User: A lysine sits on a helix of my target, a phosphoglycolate phosphatase from Paracoccaceae, with leucines and an alanine further along the same surface. I have a 64-residue minibinder for that site.

Target: MLPVVFDLDGTLIDSLPDVTKAVNLLLAEEGQPLLPQSVVNTFVGSGEKVLMQRLIAATAFTEADAERLMPRFIAHYKTAALDTRLFPGARSALDRLRAAGVPIGLCTNKPRAPLVPTLEAAGLGDVFGVVVAGDDLPLRKPDPAPLFHCFRALGAETGIYVGDSEVDAETAKRAGVPFVIYVHGIRVSPIEDIPHDVSFEDFAALDEILRTLQT

Starting binder: MKKEILEEFKKRMKENGKDEAKRYLIFFEMMKEFKDSDYEFYDKLEELANNGKWEEFDKLLEKL

Modelled complex:
């Protein structure tokens, strides 16, 4: 059976509110105008360094502020992770795949510091055969290297990638693997403009989708 | 839920009605007191705050 590797933020967990909270707590502490969630949405998906660059570009901060702001952002994000919520049906889908003997992994650009409490709060600490955080390897998505690392750790050279964003789609394209996209995630483009093999809105459908792709 | 804590929260939110940054900090400081008792209600307040919907936020808060 081909392994299945998942993105985390916007695929398994409804994390945009958590990121928005971390950003706005930081802004509020600095006496800066808050940002709407729709703006924060555009910061997410490429890791914390890119998030900070985009935050700075959208505010009165300068690059000189990044060193002092980053630790405080990470601290707020770790605290927000304590309230992390799975998307409806995501836990049941993962449990069904494990019960069926499907190797599953996690491939995220999220740094390990907020990742650990996020997985614990979501009850996902023991679920994956491999977990690759954004700062585990020299290259991040959309480079396919983290995804190939996941497949090899699961005993395969290829597999299926499940994600929600433009970054995930590009990762799957570069890796040459099937891409299954969750429609309620974190993206800026319409779903029809994002390359994918199958889309889904309900995790109850995921087993059948993955079974079809296995054949 | 402690009634005096809730009334203090409402008072601080009114006093800072023009300062979104202070309102945001006050909201999350006080959320620690209420979180486990009415999670769905406070999730809605958080959603409204994160989307800049402060008029709707205030209307919902007054129902407490």
């Amino acid at each position: 059976m081909l392994p299945v590797v998942f993105d985390l933020d916007g695929t398994l967990i409804d994390s945009l509110p958590d990121v928005t909270k971390a950003v706005n707590l930081l802004l509020a502490e600095e006496g800066q105008p808050l940002l709407p969630q729709s703006v924060v949405n555009t910061f997410v998906g490429s890791g914390e360094k890119v998030l900070m660059q985009r935050l700075i570009a959208a505010t009165a901060f300068t690059e000189a502020d990044a060193e002092r702001l980053m630790p405080r952002f990470i601290a707020h994000y770790k605290t927000a992770a304590l309230d992390t919520r799975l998307f409806p049906g995501a836990r049941s889908a993962l449990d069904r795949l494990r019960a069926a003997g499907v190797p599953i992994g996690l491939c995220t650009n999220k740094p390990r510091a907020p990742l650990v409490p996020t997985l614990e709060a979501a009850g996902l600490g023991d679920v994956f055969g491999v977990v690759v955080a954004g700062d585990d390897l020299p290259l991040r998505k959309p480079d396919p290297a983290p995804l190939f690392h996941c497949f090899r750790a699961l005993g395969a050279e290829t597999g299926i990638y499940v994600g929600d964003s433009e970054v995930d789609a590009e990762t799957a394209k570069r890796a040459g693997v099937p891409f299954v996209i969750y429609v309620h995630g974190i993206r800026v483009s319409p779903i029809e403009d994002i390359p994918h093999d199958v889309s889904f809105e309900d995790f109850a459908a995921l087993d059948e989708i993955l079974r079809t792709l296995q054949t | 839920m402690k009634k005096e804590i809730l009334e203090e929260f409402k008072k601080r939110m009114k006093e800072n009605g023009k300062d979104e940054a202070k309102r945001y900090l006050i909201f999350f400081e006080m959320m620690k007191e209420f979180k486990d008792s009415d999670y769905e209600f406070y999730d809605k307040l958080e959603e409204l705050a994160n989307n800049g919907k402060w008029e709707e936020f205030d209307k919902l808060l007054e129902k407490l």

How do the two meet?

Reply: The binder's second helix lies against the target's Lys21, Asn24, Leu25, Ala28, Glu29 and Leu34, while its third reaches Thr20, Gln37 and Arg85. Every structure and binding effect here is predicted, with no binder made or tested. Each mutant is compared with the parent sequence, meaning the best design up to that point.

User: Binder Ala21 rests against the target's Ala28. What does A21W do?

Reply: This mutant is predicted to bind more weakly. It has no reliable docked position, so its contacts are unknown. Two alanines let helices approach closely, and tryptophan probably needs more room than that leaves.

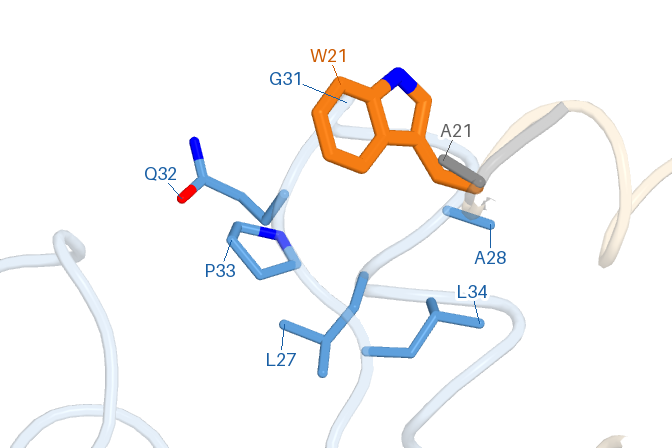
A21W near target Ala28, Gly31 and Leu34, with the old side chain gray, the new one orange and target residues blue. The close-ups each come from a single predicted structure, whose polar contacts are dashed; only those that persist from model to model count as bonds in the text.

User: And A21Y, at the same contact with target Ala28?

Reply: Again the prediction is weaker binding, with no convincing placement. Tyrosine's ring is smaller than tryptophan's but likely still too bulky.

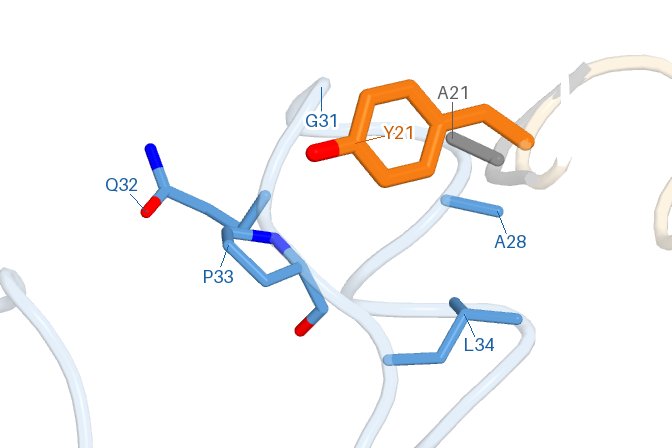
A21Y beside target Ala28, Gly31 and Leu34.

User: What about A21V with Y39F? Binder Ala21 meets target Ala28, and binder Tyr39 only grazes target Asp83.

Reply: The pair is predicted to bind more weakly, and its arrangement is uncertain. Even valine may crowd position 21, although the lost tyrosine hydroxyl could also matter.

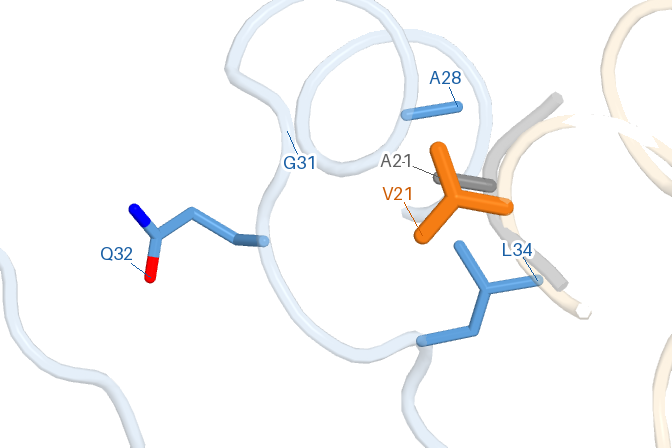
A21V beside target Ala28, Gly31 and Leu34.

User: Binder Asn50 touches target Thr20, and its backbone hydrogen-bonds to the backbone of target Gln37. How does N50Y fare?

Reply: It is predicted to bind more weakly. No dependable pose emerges, but a large ring may fit poorly where a compact polar group sits in the parent sequence.

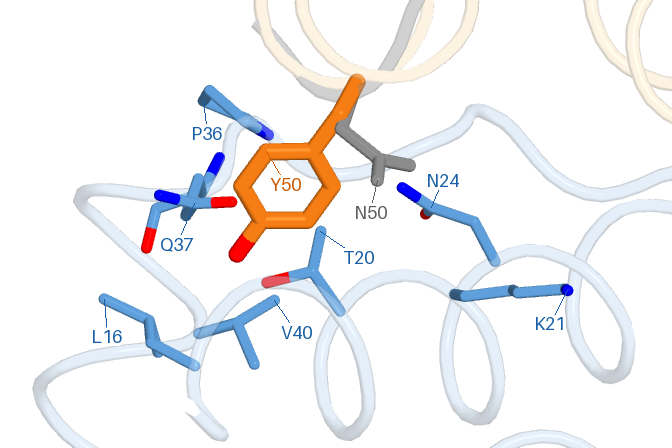
N50Y, laid onto the earlier design's pose, near target Thr20, Asn24 and Gln37.

User: What if that asparagine, next to target Thr20 and Gln37, shrinks through N50S?

Reply: Weaker binding is expected here too, with the docking unresolved. Serine is polar but shorter, so the position may need a particular reach as well.

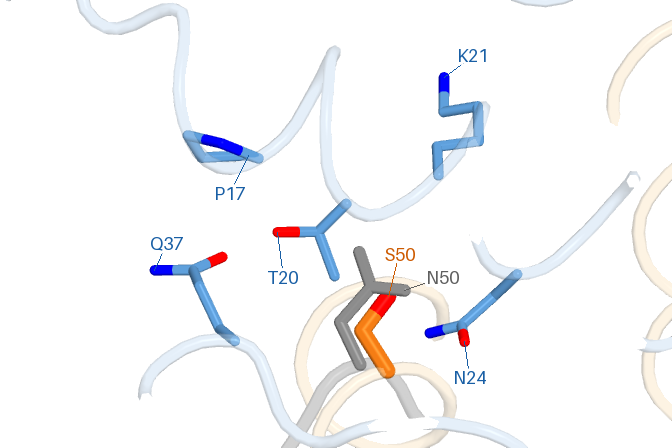
N50S near target Thr20, Asn24 and Gln37.

User: Consider E46Q with N50F. Binder Glu46 brushes target Pro17 and Lys21, while binder Asn50 meets target Thr20 and Gln37.

Reply: Together they are predicted to weaken binding, and the complex cannot be modelled with confidence. Phenylalanine could share tyrosine's difficulty, but this mutant cannot separate the two substitutions.

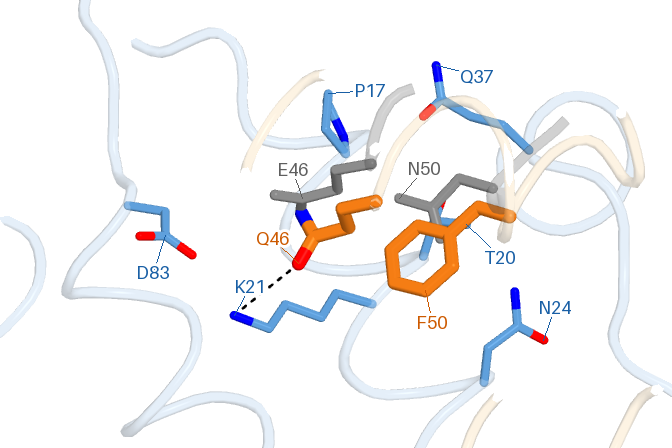
N50F and E46Q near target Pro17, Thr20, Lys21 and Gln37.

User: How about L25M with N50L? Binder Leu25 lies against target Ala28 and Glu29, and binder Asn50 against target Thr20 and Gln37.

Reply: This combination is predicted to bind more weakly, again without a trustworthy pose. Leucine resembles asparagine in size but lacks its polar tip, and methionine is more flexible than the leucine it replaces. Either could contribute.

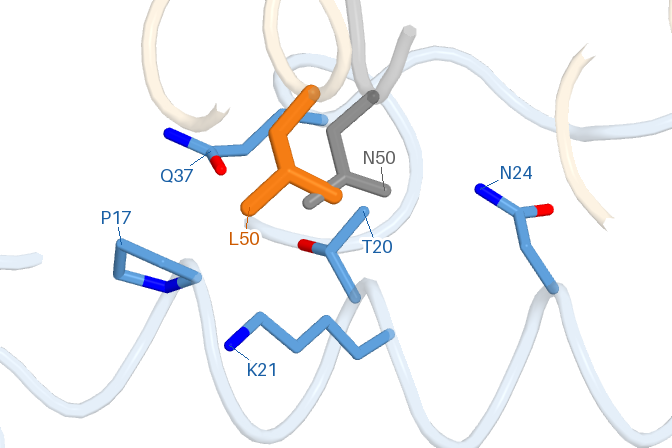
N50L near target Thr20, Asn24 and Gln37.

User: Binder Met31 makes no consistent contact with the target. What happens with M31E?

Reply: The mutant is predicted to bind much more tightly, and it becomes the parent sequence. Binder Glu31 forms a salt bridge with target Lys21. It also lies near the similarly charged target Asp83, but the attraction to the lysine apparently outweighs that repulsion.

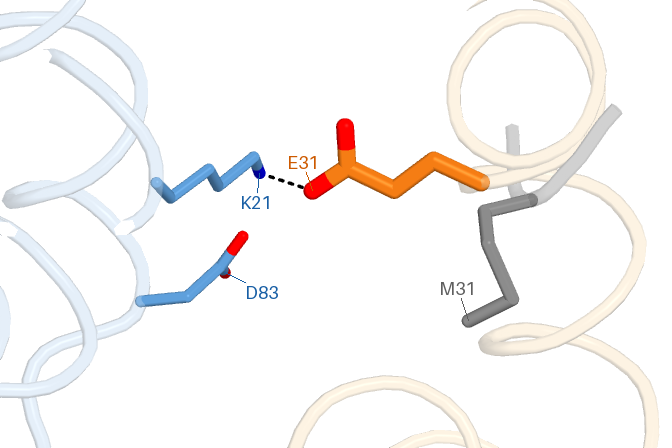
M31E with target Lys21 and Asp83.

User: What does F28I with E46Q do? Binder Phe28 leans on target Lys21 and Leu25, and binder Glu46 skims target Pro17 and Lys21.

Reply: Tighter binding is predicted, so both substitutions join the parent sequence. Binder Ile28 keeps the hydrophobic contact with target Leu25 but leaves target Lys21, which binder Gln46 now lies against. Removing the ring may give the lysine room among polar neighbours, though neither substitution can be credited alone.

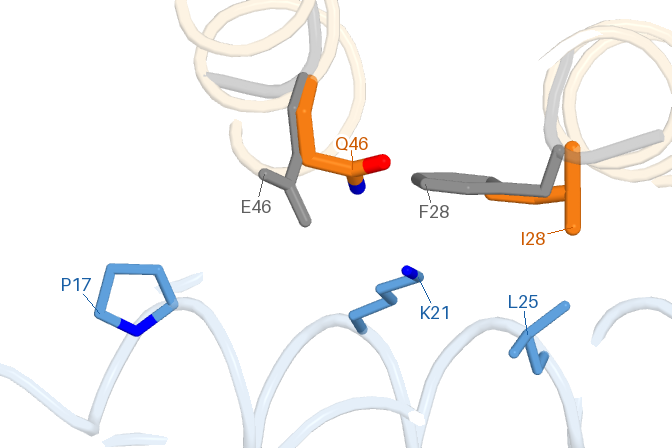
F28I and E46Q with target Pro17, Lys21 and Leu25.

User: Binder Leu25 contacts target Ala28 and Glu29. What comes of L25I?

Reply: It is predicted to bind more weakly. The isoleucine touches the same two residues, and binder Ile28 gains a contact with target Lys21, so the contacts do not explain the loss. Isoleucine branches closer to the backbone, which may suit this helical position less well.

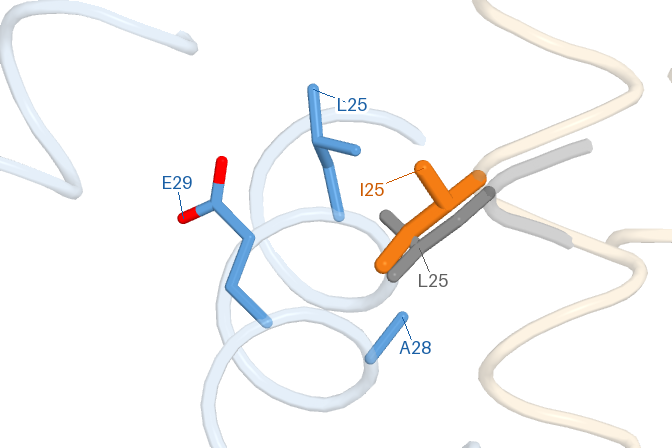
L25I against target Leu25, Ala28 and Glu29.

User: In the current parent sequence, binder Glu20 rests on target Leu34 and hydrogen-bonds to its backbone. And with E20R?

Reply: Binding is predicted to be far weaker, and the binder finds no credible position. Glutamate can accept a hydrogen bond from a backbone NH, whereas arginine's side chain is a donor. Losing that bond, along with reversing the charge, is a plausible cause.

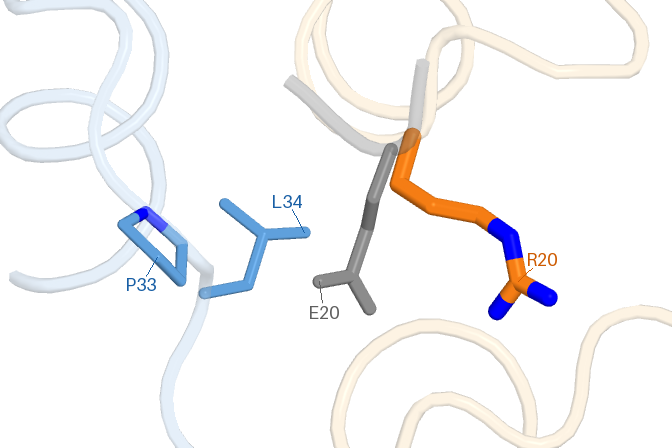
E20R beside target Pro33 and Leu34.

User: Binder Tyr42 makes only a glancing contact with target Lys21. What is the effect of Y42E?

Reply: The mutant is predicted to bind more weakly. Binder Glu42 finds no lasting partner, despite the nearby lysine. Elsewhere, binder Ile28 gains contact with target Lys21, binder Gln46 hydrogen-bonds to the backbone of target Pro17, and binder Lys35 is no longer close to the like charge of target Lys21. Those shifts look helpful and leave the loss unexplained, though the tyrosine ring may support the binder's own fold.

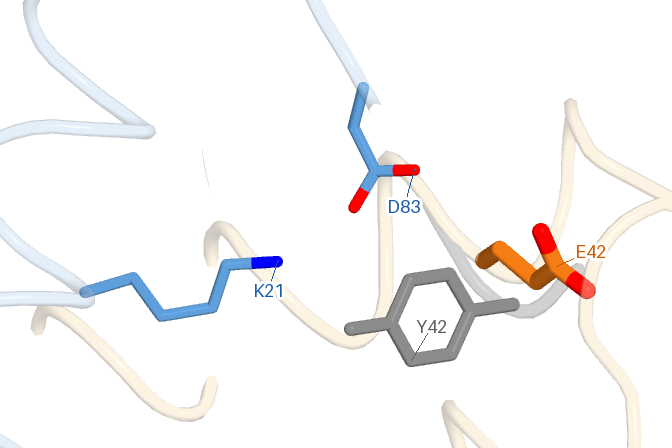
Y42E near target Lys21 and Asp83.

User: Take L25F with Y42N, where binder Leu25 meets target Ala28 and Glu29 and binder Tyr42 grazes target Lys21.

Reply: This pair is predicted to bind much more weakly. Binder Phe25 keeps both contacts and adds target Leu25, while binder Asn42 holds nothing consistently. The binder's Ile28 and Lys35 settle against the target's Lys21 and Asp83 respectively, but binder Tyr24 loses target Ala28. The new ring may disturb the close helix packing, and removing the tyrosine may add to the cost.

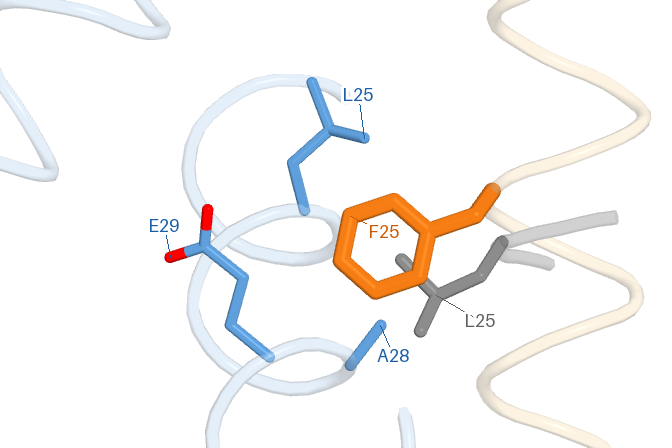
L25F against target Leu25, Ala28 and Glu29.

User: In this parent sequence, binder Asn50 contacts just target Thr20. What does N50D give?

Reply: It is predicted to bind more tightly and is carried forward as the parent sequence. Binder Asp50 stays on target Thr20 and adds a hydrogen bond to target Asn24. Aspartate keeps asparagine's size while offering two accepting oxygens, which probably suits that target amide. The aromatic, leucine and serine replacements all lack this combination of reach and polarity.

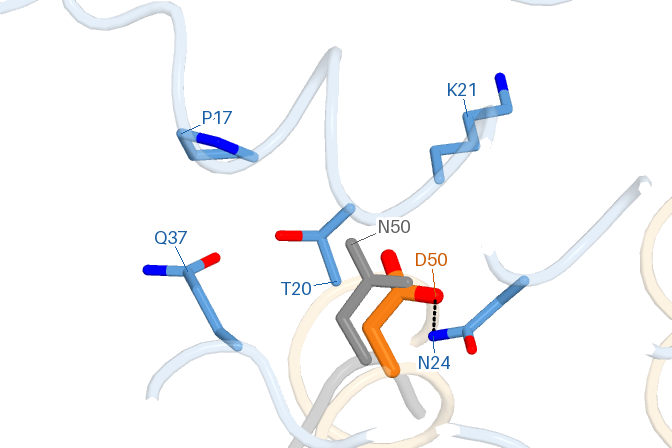
N50D with target Thr20, Lys21 and Asn24.

User: Binder Asp50 now touches target Thr20 and bonds to target Asn24. How does D50T compare?

Reply: Much weaker binding is predicted, so aspartate stays. Threonine still touches target Thr20 but drops the bond to target Asn24. The binder also loses the contact between its Gln46 and target Lys21, along with hydrogen bonds from its Tyr42 to that lysine and from its Asn51 to the target's Gln37 backbone. This suggests that the aspartate helps seat the whole third helix.

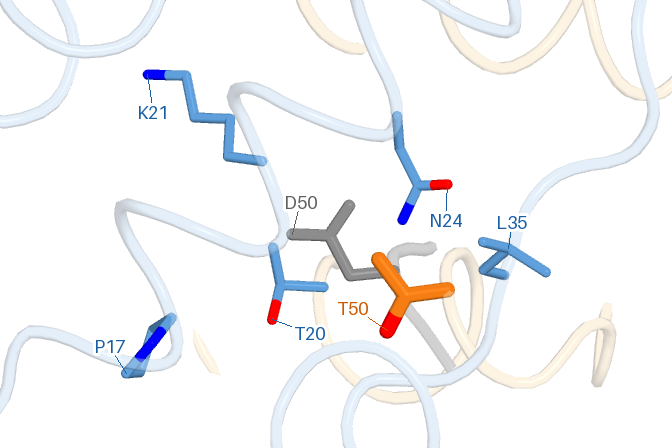
D50T near target Thr20, Lys21 and Asn24.

User: Which design is best overall, and what does this target want?

Reply: The best carries F28I, M31E, E46Q and N50D. It has a confidently modelled interface and is predicted to bind far more tightly than the starting binder.

Final binder: MKKEILEEFKKRMKENGKDEAKRYLIFIEMEKEFKDSDYEFYDKLQELADNGKWEEFDKLLEKL

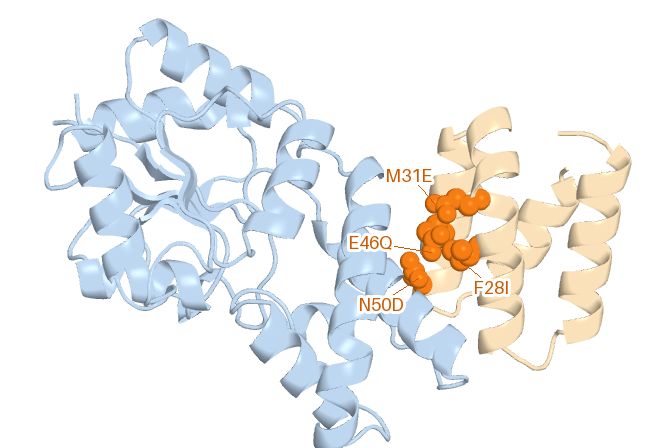
The final complex, with the target pale blue, the binder pale orange and side chains that differ from the start as orange spheres.

The predictions favor polar partners around target Lys21: a salt bridge from binder Glu31, a hydrogen bond from binder Tyr42 and contact from binder Gln46. Glutamine at 46 is supported as a pair with isoleucine at 28, which covers target Leu25.

They also favor a close fit around target Ala28, with alanine at binder position 21 and leucine at 25. Binder Tyr24 spans the target's Asn24, Leu25, Ala28 and Leu34, and binder Glu20 rests on that last leucine. At binder position 50, the preference is for aspartate, compact and able to accept a hydrogen bond from target Asn24. Salt bridges from binder Lys35 to target Asp83 and from binder Asp43 to target Arg85 complete the interface, though no mutant probes them.

On the binder, the predictions argue against bulk at 21, arginine at 20, replacing Leu25 or Tyr42, and aromatic, greasy or short hydroxyl side chains at 50.